The surface covered by this nanobody is a mostly helical patch on a Sel1 repeat family protein from Gammaproteobacteria, with exposed aromatic and aliphatic side chains bordered by charged ones. Everything said here about structure and binding comes from computation, with nothing measured.

Target: MNIRASFTAASLVALSLFMFELNASDFDKQQRPKVESESQNQLATMALSEAYYGDSAAQIEIGHRYLTGDGVEKDEKKAARWFEIAALDGDPEAQTQLALLYASGTGVNQNYSQAIVWLGKAAKQDHDDALDLLHWMSQAAH

Starting nanobody: EVQLVESGGGLVQAGGSLRLSCVASGIDFSLKFMAWYRQPPGNERDWVATIFSEYTDYADSVKGRFTVSRDNAKNTLYLQMNSLEPEDTATYYCWDIIRRIWGQGTLVTVSS

A model of the two together, with the target as the first chain:
Amino acid sequence: MNIRASFTAASLVALSLFMFELNASDFDKQQRPKVESESQNQLATMALSEAYYGDSAAQIEIGHRYLTGDGVEKDEKKAARWFEIAALDGDPEAQTQLALLYASGTGVNQNYSQAIVWLGKAAKQDHDDALDLLHWMSQAAH
Amino acid sequence: EVQLVESGGGLVQAGGSLRLSCVASGIDFSLKFMAWYRQPPGNERDWVATIFSEYTDYADSVKGRFTVSRDNAKNTLYLQMNSLEPEDTATYYCWDIIRRIWGQGTLVTVSS
Repeated sequence: MNIRASFTAASLVALSLFMFELNASDFDKQQRPKVESESQNQLATMALSEAYYGDSAAQIEIGHRYLTGDGVEKDEKKAARWFEIAALDGDPEAQTQLALLYASGTGVNQNYSQAIVWLGKAAKQDHDDALDLLHWMSQAAH
Repeated sequence: EVQLVESGGGLVQAGGSLRLSCVASGIDFSLKFMAWYRQPPGNERDWVATIFSEYTDYADSVKGRFTVSRDNAKNTLYLQMNSLEPEDTATYYCWDIIRRIWGQGTLVTVSS
């Protein structure tokens, strides 16, 4: 899209580094022993039950687990839906995560306009990660 | 204000079928993220099935027998219950996951 022509390599690098930090944390969990893998399945089942009941912290947790396959089979489309549920409830962390998924096209079709809308909603609530990302994107566009 | 009204419960013989409906009314309603729970007599509410966007999930005890679906034009959530067992006897509730609103419930009794 032509909107991307106003973004610099620094903006794309910053977004990539932010996503890398999130993914690196989840990647480390995938190297755990088999016993921890069974424990992670139990934790994922508990989180899923709470997420179905409407607990937004559990919805964010299960969204992350679906991104990495931690205790559940990896499914980026399901991850995006769990972040969407929590984001619609107004949770700024979920709004930021959903924005990152739209920016990267992970679990959803890539859509920078949607990413900016969701990031703006989180930033309006003074969410630090969202504010930092919008700040860097604004500086890079100059 | 959003309201949920379940219907379609009743008495049925084991092996039979019922279709439950949950009609939603009010401003700003969406059926994208809904669930069915049931409360057996003298027990707590148990999760039965969830529909979230284009995905569905079911409790192990009902997989293959129950199907959740929706008709957005009618603002109605459905639970198709086949091969009913006496252990399925409960009051069935629909649940709006985002708004955290229960319906009033519909009683299903499965006789041996």

Numbering is sequential along each chain, not by an antibody scheme. At the outset, the nanobody's framework, CDR2 and CDR3 surround the target's Tyr52 and Tyr53, and its Phe33 and Ile98 cover the target's Ile85 and Leu88. Salt bridges reach the target's Arg81, Glu84 and Asp89. Each candidate is built from, and compared with, the best design so far, the parent sequence.

The first candidate, E54D, shortens a CDR2 glutamate that pairs with the target's Arg81. Its predicted grip loosens sharply, and no reliable binding arrangement emerges. The charge is preserved, so the likely problem is reach, aspartate being one methylene shorter.

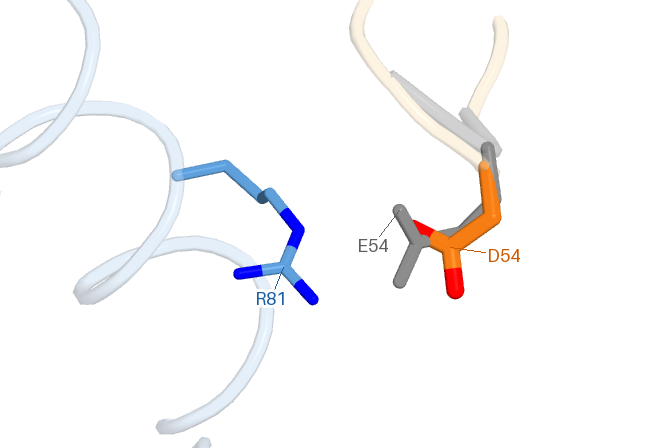
E54D beside the target's Arg81, with the old side chain in gray, the new one in orange and target residues in blue. Only one of the repeated predictions is pictured each time, with dashes for its possible hydrogen bonds; the text counts only contacts that most of the models share.

D57Y replaces a CDR2 aspartate that lies against the target's Tyr52 and hydrogen bonds to it. Scoring places its predicted binding about level with the parent sequence. The nanobody docks differently, however, with its Tyr57 against the target's Trp136, so this says little about tyrosine at the original site. Asp57 stays.

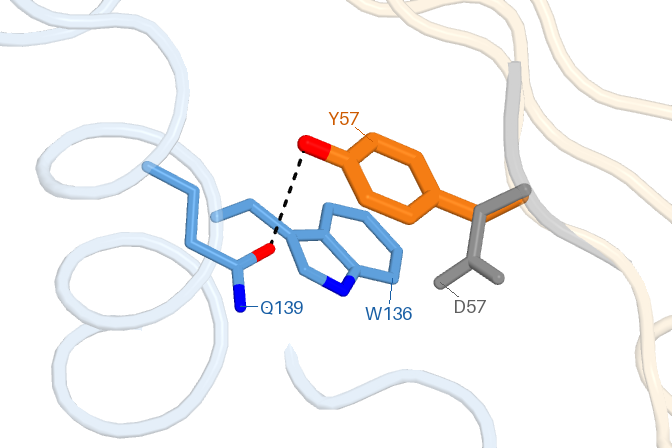
D57Y near the target's Trp136 and Gln139, with the old binder superposed on the new pose.

R100K changes a CDR3 arginine that pairs with the target's Asp89 and hydrogen bonds to the target's Gly54 backbone. With this mutation, the binder is expected to grip more tightly, and it becomes the parent sequence. Lysine keeps the salt bridge and touches Gly54 without the hydrogen bond, while the binder's Trp95 gains one to the target's Tyr52 backbone. The slimmer cation may let CDR3 settle more closely.

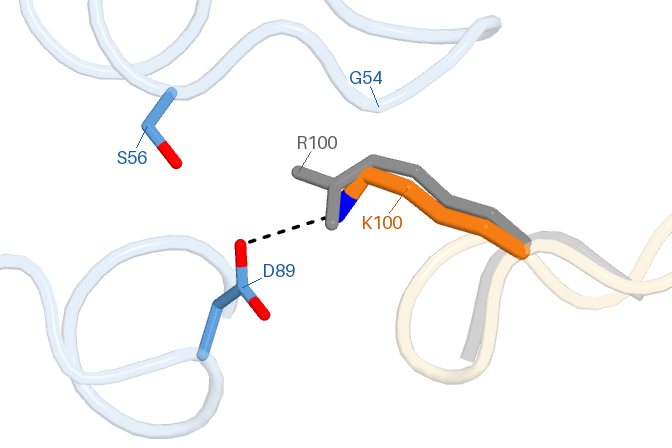
R100K with the target's Gly54, Ser56 and Asp89.

E54S/I97V alters both the partner of the target's Arg81 and a CDR3 isoleucine resting on the target's Tyr52. Predicted binding is severely impaired, with no dependable pose. The two effects cannot be separated, but losing the carboxylate would fit the E54D result.

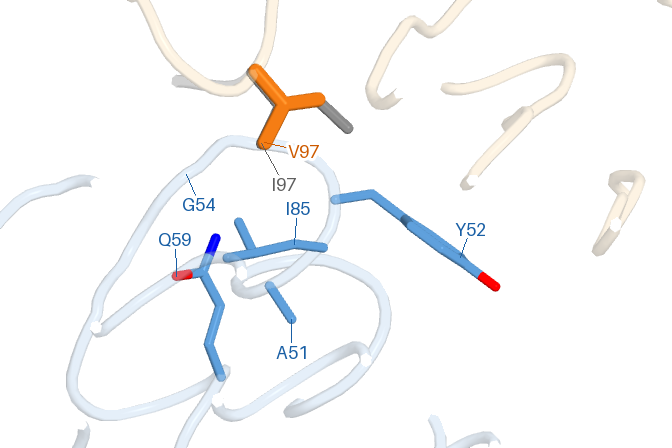
I97V superposed on the parent's pose, near the target's Tyr52 and Ile85.

F33Y/W95I changes the CDR1 ring lying on the target's Glu84 and Ile85, and the CDR3 tryptophan that contacts the target's Tyr53 and hydrogen bonds to the backbone there and at Tyr52. The modelled grip loosens greatly, and the binder finds no convincing placement. Isoleucine lacks the indole's broad face and hydrogen-bond donor, though the added hydroxyl at position 33 could also be responsible.

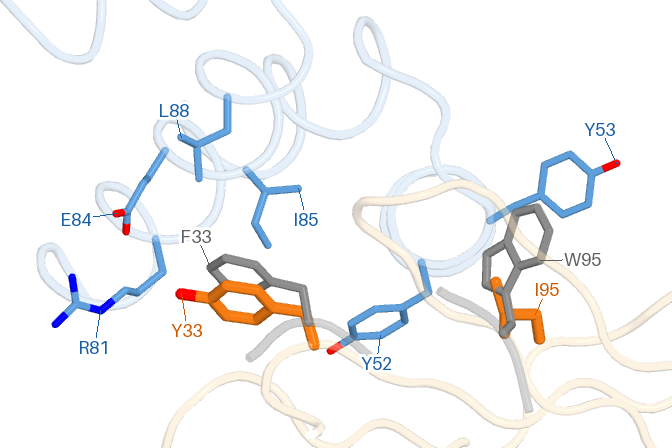
F33Y/W95I with the target's Tyr52, Tyr53, Glu84 and Ile85.

In T50V/Y55A, the original threonine touches the target's Tyr52, and the tyrosine lies across the target's Lys77, Lys78 and Arg81. Predicted binding falls below that of the parent sequence. Neither new residue holds a consistent contact, and the pose shifts, costing the binder's Lys32 its salt bridge to Glu84 and its Tyr37 and Phe52 their contacts with the target's tyrosines. Removing the ring is a plausible cause, but valine may contribute.

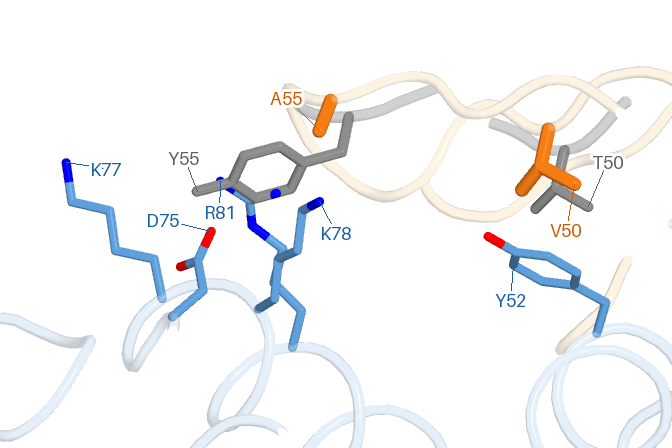
T50V/Y55A with the target's Tyr52, Lys77, Lys78 and Arg81.

Y55I changes only that tyrosine on the target's basic cluster. The binder is then predicted to hold far more loosely, with no trustworthy pose. Lysine and arginine offer long aliphatic stems and cationic tips, which probably suit a flat ring better than a branched chain.

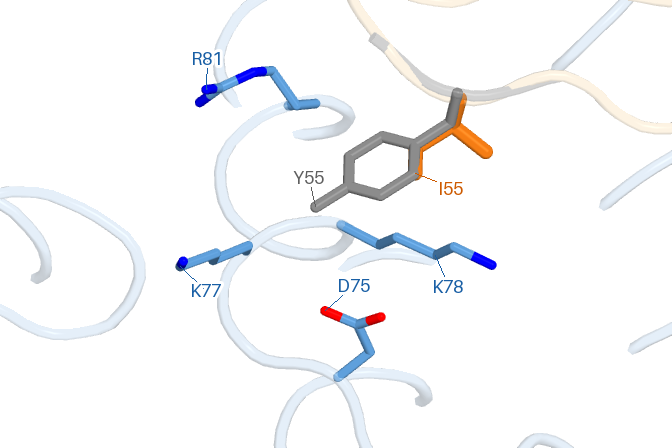
Y55I superposed on the parent's pose, beside the target's Lys77, Lys78 and Arg81.

F52W enlarges the CDR2 ring that contacts the target's Tyr52 and Trp82. Computed binding is badly impaired, and the docking is uncertain. An indole may be too bulky to sit properly against both aromatics.

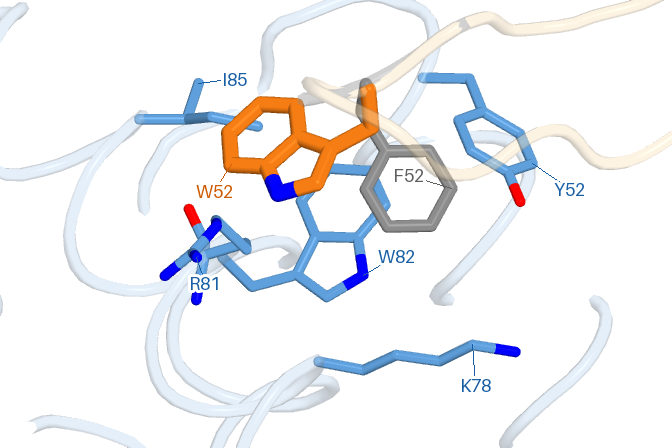
F52W superposed on the parent's pose, near the target's Tyr52, Arg81 and Trp82.

F33I/D57E swaps the ring on the target's Glu84 and Ile85 and lengthens the aspartate bonded to the target's Tyr52. The predicted grip slackens drastically, leaving no credible complex to inspect. Either lost ring surface or a displaced carboxylate could account for it.

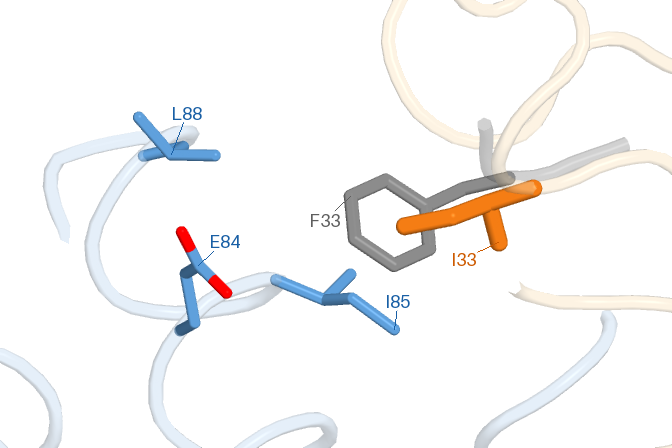
F33I beside the target's Glu84, Ile85 and Leu88.

T50P/I98M changes the threonine on the target's Tyr52 and the CDR3 isoleucine on the target's Leu88. It ranks above the parent sequence in predicted binding, and both mutations are carried forward. Pro50 keeps the tyrosine contact, and Met98 spans Ile85 as well as Leu88. The binder's Ile97 also reaches Ile85, and its Trp47 picks up the target's Ser49. Fuller coverage of the hydrophobic patch is a reasonable explanation, although neither mutation is tested alone.

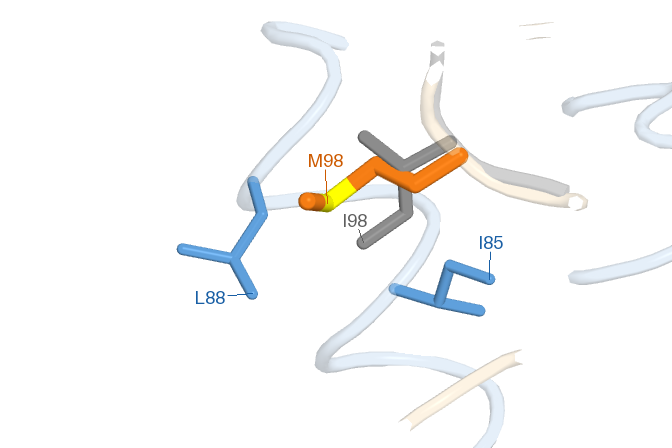
I98M with the target's Ile85 and Leu88.

F52W is next made on this new parent sequence, where the phenylalanine still meets the target's Tyr52 and Trp82. The binder is again expected to grip far more loosely. This time there is a pose to read: the indole touches the target's Arg81 and Trp82 but leaves Tyr52. The binder's Ser53 loses Arg81, while its Met98 gains Asp89. This supports the idea that the larger ring cannot occupy phenylalanine's place.

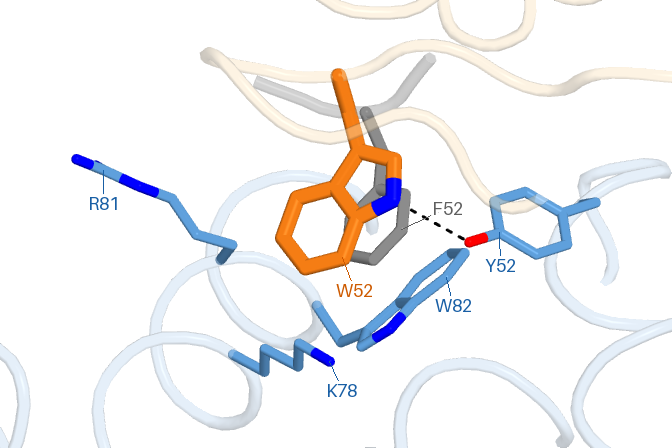
F52W with the target's Tyr52, Lys78, Arg81 and Trp82.

S53P/Y55Q alters a CDR2 serine touching the target's Arg81 and the tyrosine over Lys78 and Arg81. Modelled binding is heavily impaired, and no pose can be relied on. Proline could distort the loop, and glutamine gives up the ring; either might be enough.

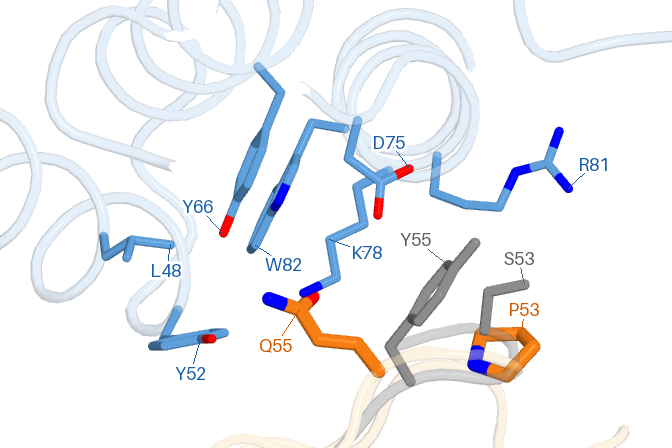
S53P/Y55Q superposed on the parent's pose, near the target's Lys78, Arg81 and Trp82.

F33V shrinks the CDR1 residue that now contacts the target's Ile85. The predicted grip loosens. Valine still touches Ile85, but the binder's Ile97 and Met98 no longer do, and its Lys32 loses the salt bridge to Glu84. The phenyl ring seems to help hold its neighbours in position.

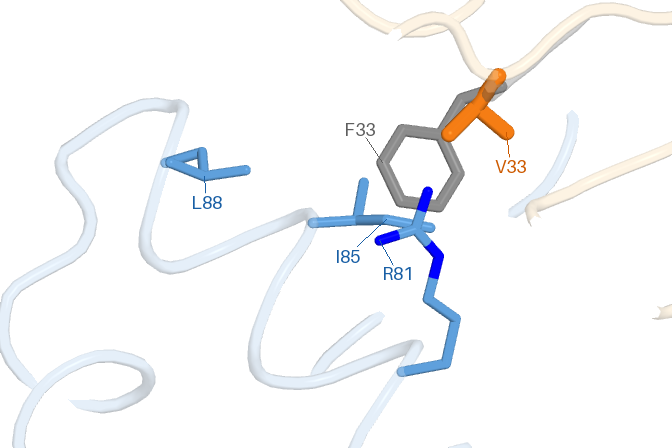
F33V with the target's Arg81, Ile85 and Leu88.

F52Y/Y55R changes the rings lying on the target's Tyr52 and Trp82 and on its Lys78 and Arg81, respectively. Its computed binding comes in below the parent sequence. The new tyrosine contacts Arg81 and Trp82 but not the target's Tyr52, while Arg55 pairs with the target's Asp75 yet lies against the like-charged Lys78. The binder's Asp57 gains a salt bridge to Lys78 and its Phe33 reaches Leu88, but its Ile97 and Met98 leave Ile85, and its Tyr37 loses a hydrogen bond to the target's Tyr53 backbone. The new ion pairs apparently do not offset the repulsion and lost packing, though the blame cannot be divided between the mutations.

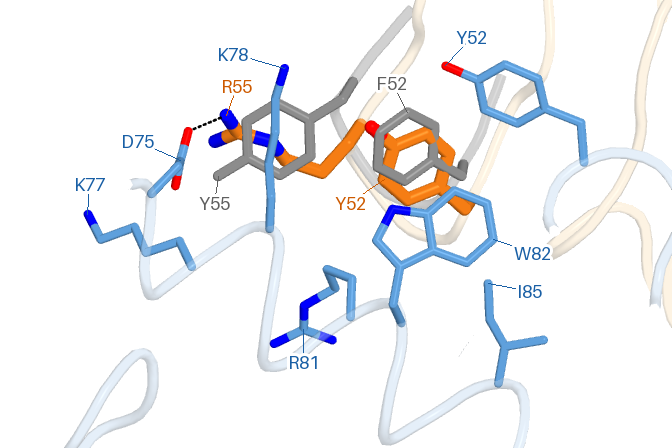
F52Y/Y55R with the target's Tyr52, Asp75, Lys78, Arg81 and Trp82.

Y55F removes just the hydroxyl from the ring over the target's Lys78 and Arg81. The binder is now predicted to grip more tightly, and the mutation is kept. Phe55 contacts Lys77 as well as those two. Tyrosine also reached Lys77 in an earlier parent, so contacts alone do not fully explain the gain, but the ring appears to be what matters here.

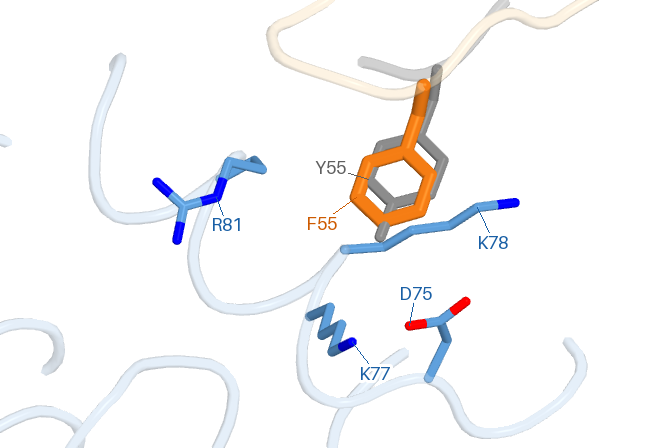
Y55F with the target's Asp75, Lys77, Lys78 and Arg81.

The best design overall carries T50P/Y55F/I98M/R100K. It is predicted to bind far better than the starting nanobody, and its interface is modelled with confidence.

Final nanobody: EVQLVESGGGLVQAGGSLRLSCVASGIDFSLKFMAWYRQPPGNERDWVAPIFSEFTDYADSVKGRFTVSRDNAKNTLYLQMNSLEPEDTATYYCWDIMRKIWGQGTLVTVSS

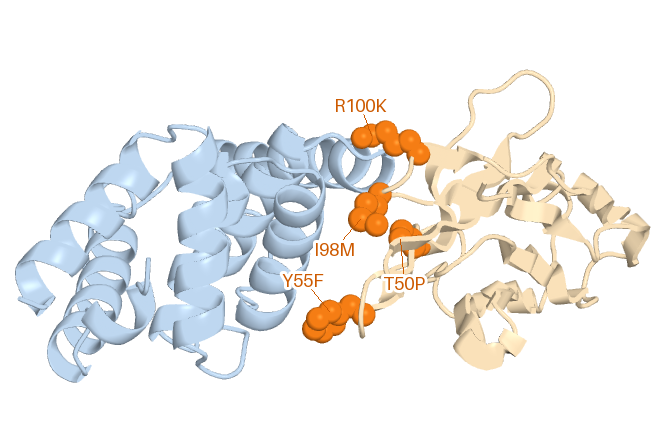
The whole final complex, with the target in pale blue, the binder in pale orange and the side chains that differ from the start as orange spheres.

Against this target, the predictions favor a close aromatic fit around its Tyr52 and Tyr53, supplied by the binder's Trp47, Phe52, Trp95 and Trp102, with hydrogen bonds from Tyr37, Asp57 and Trp95. They favor covering the target's Ile85 and Leu88 with Phe33, Ile97 and Met98, the last supported only in combination with Pro50. The basic cluster of Lys77, Lys78 and Arg81 is best met by a plain phenyl ring at binder position 55 and a full-length glutamate at 54. The acidic Glu84 and Asp89 pair with the binder's lysines at 32 and 100. The clearest things to avoid are tryptophan at 52, a shorter acid at 54 and valine at 33, along with giving up the ring at 55, since every candidate without it is predicted to bind less well.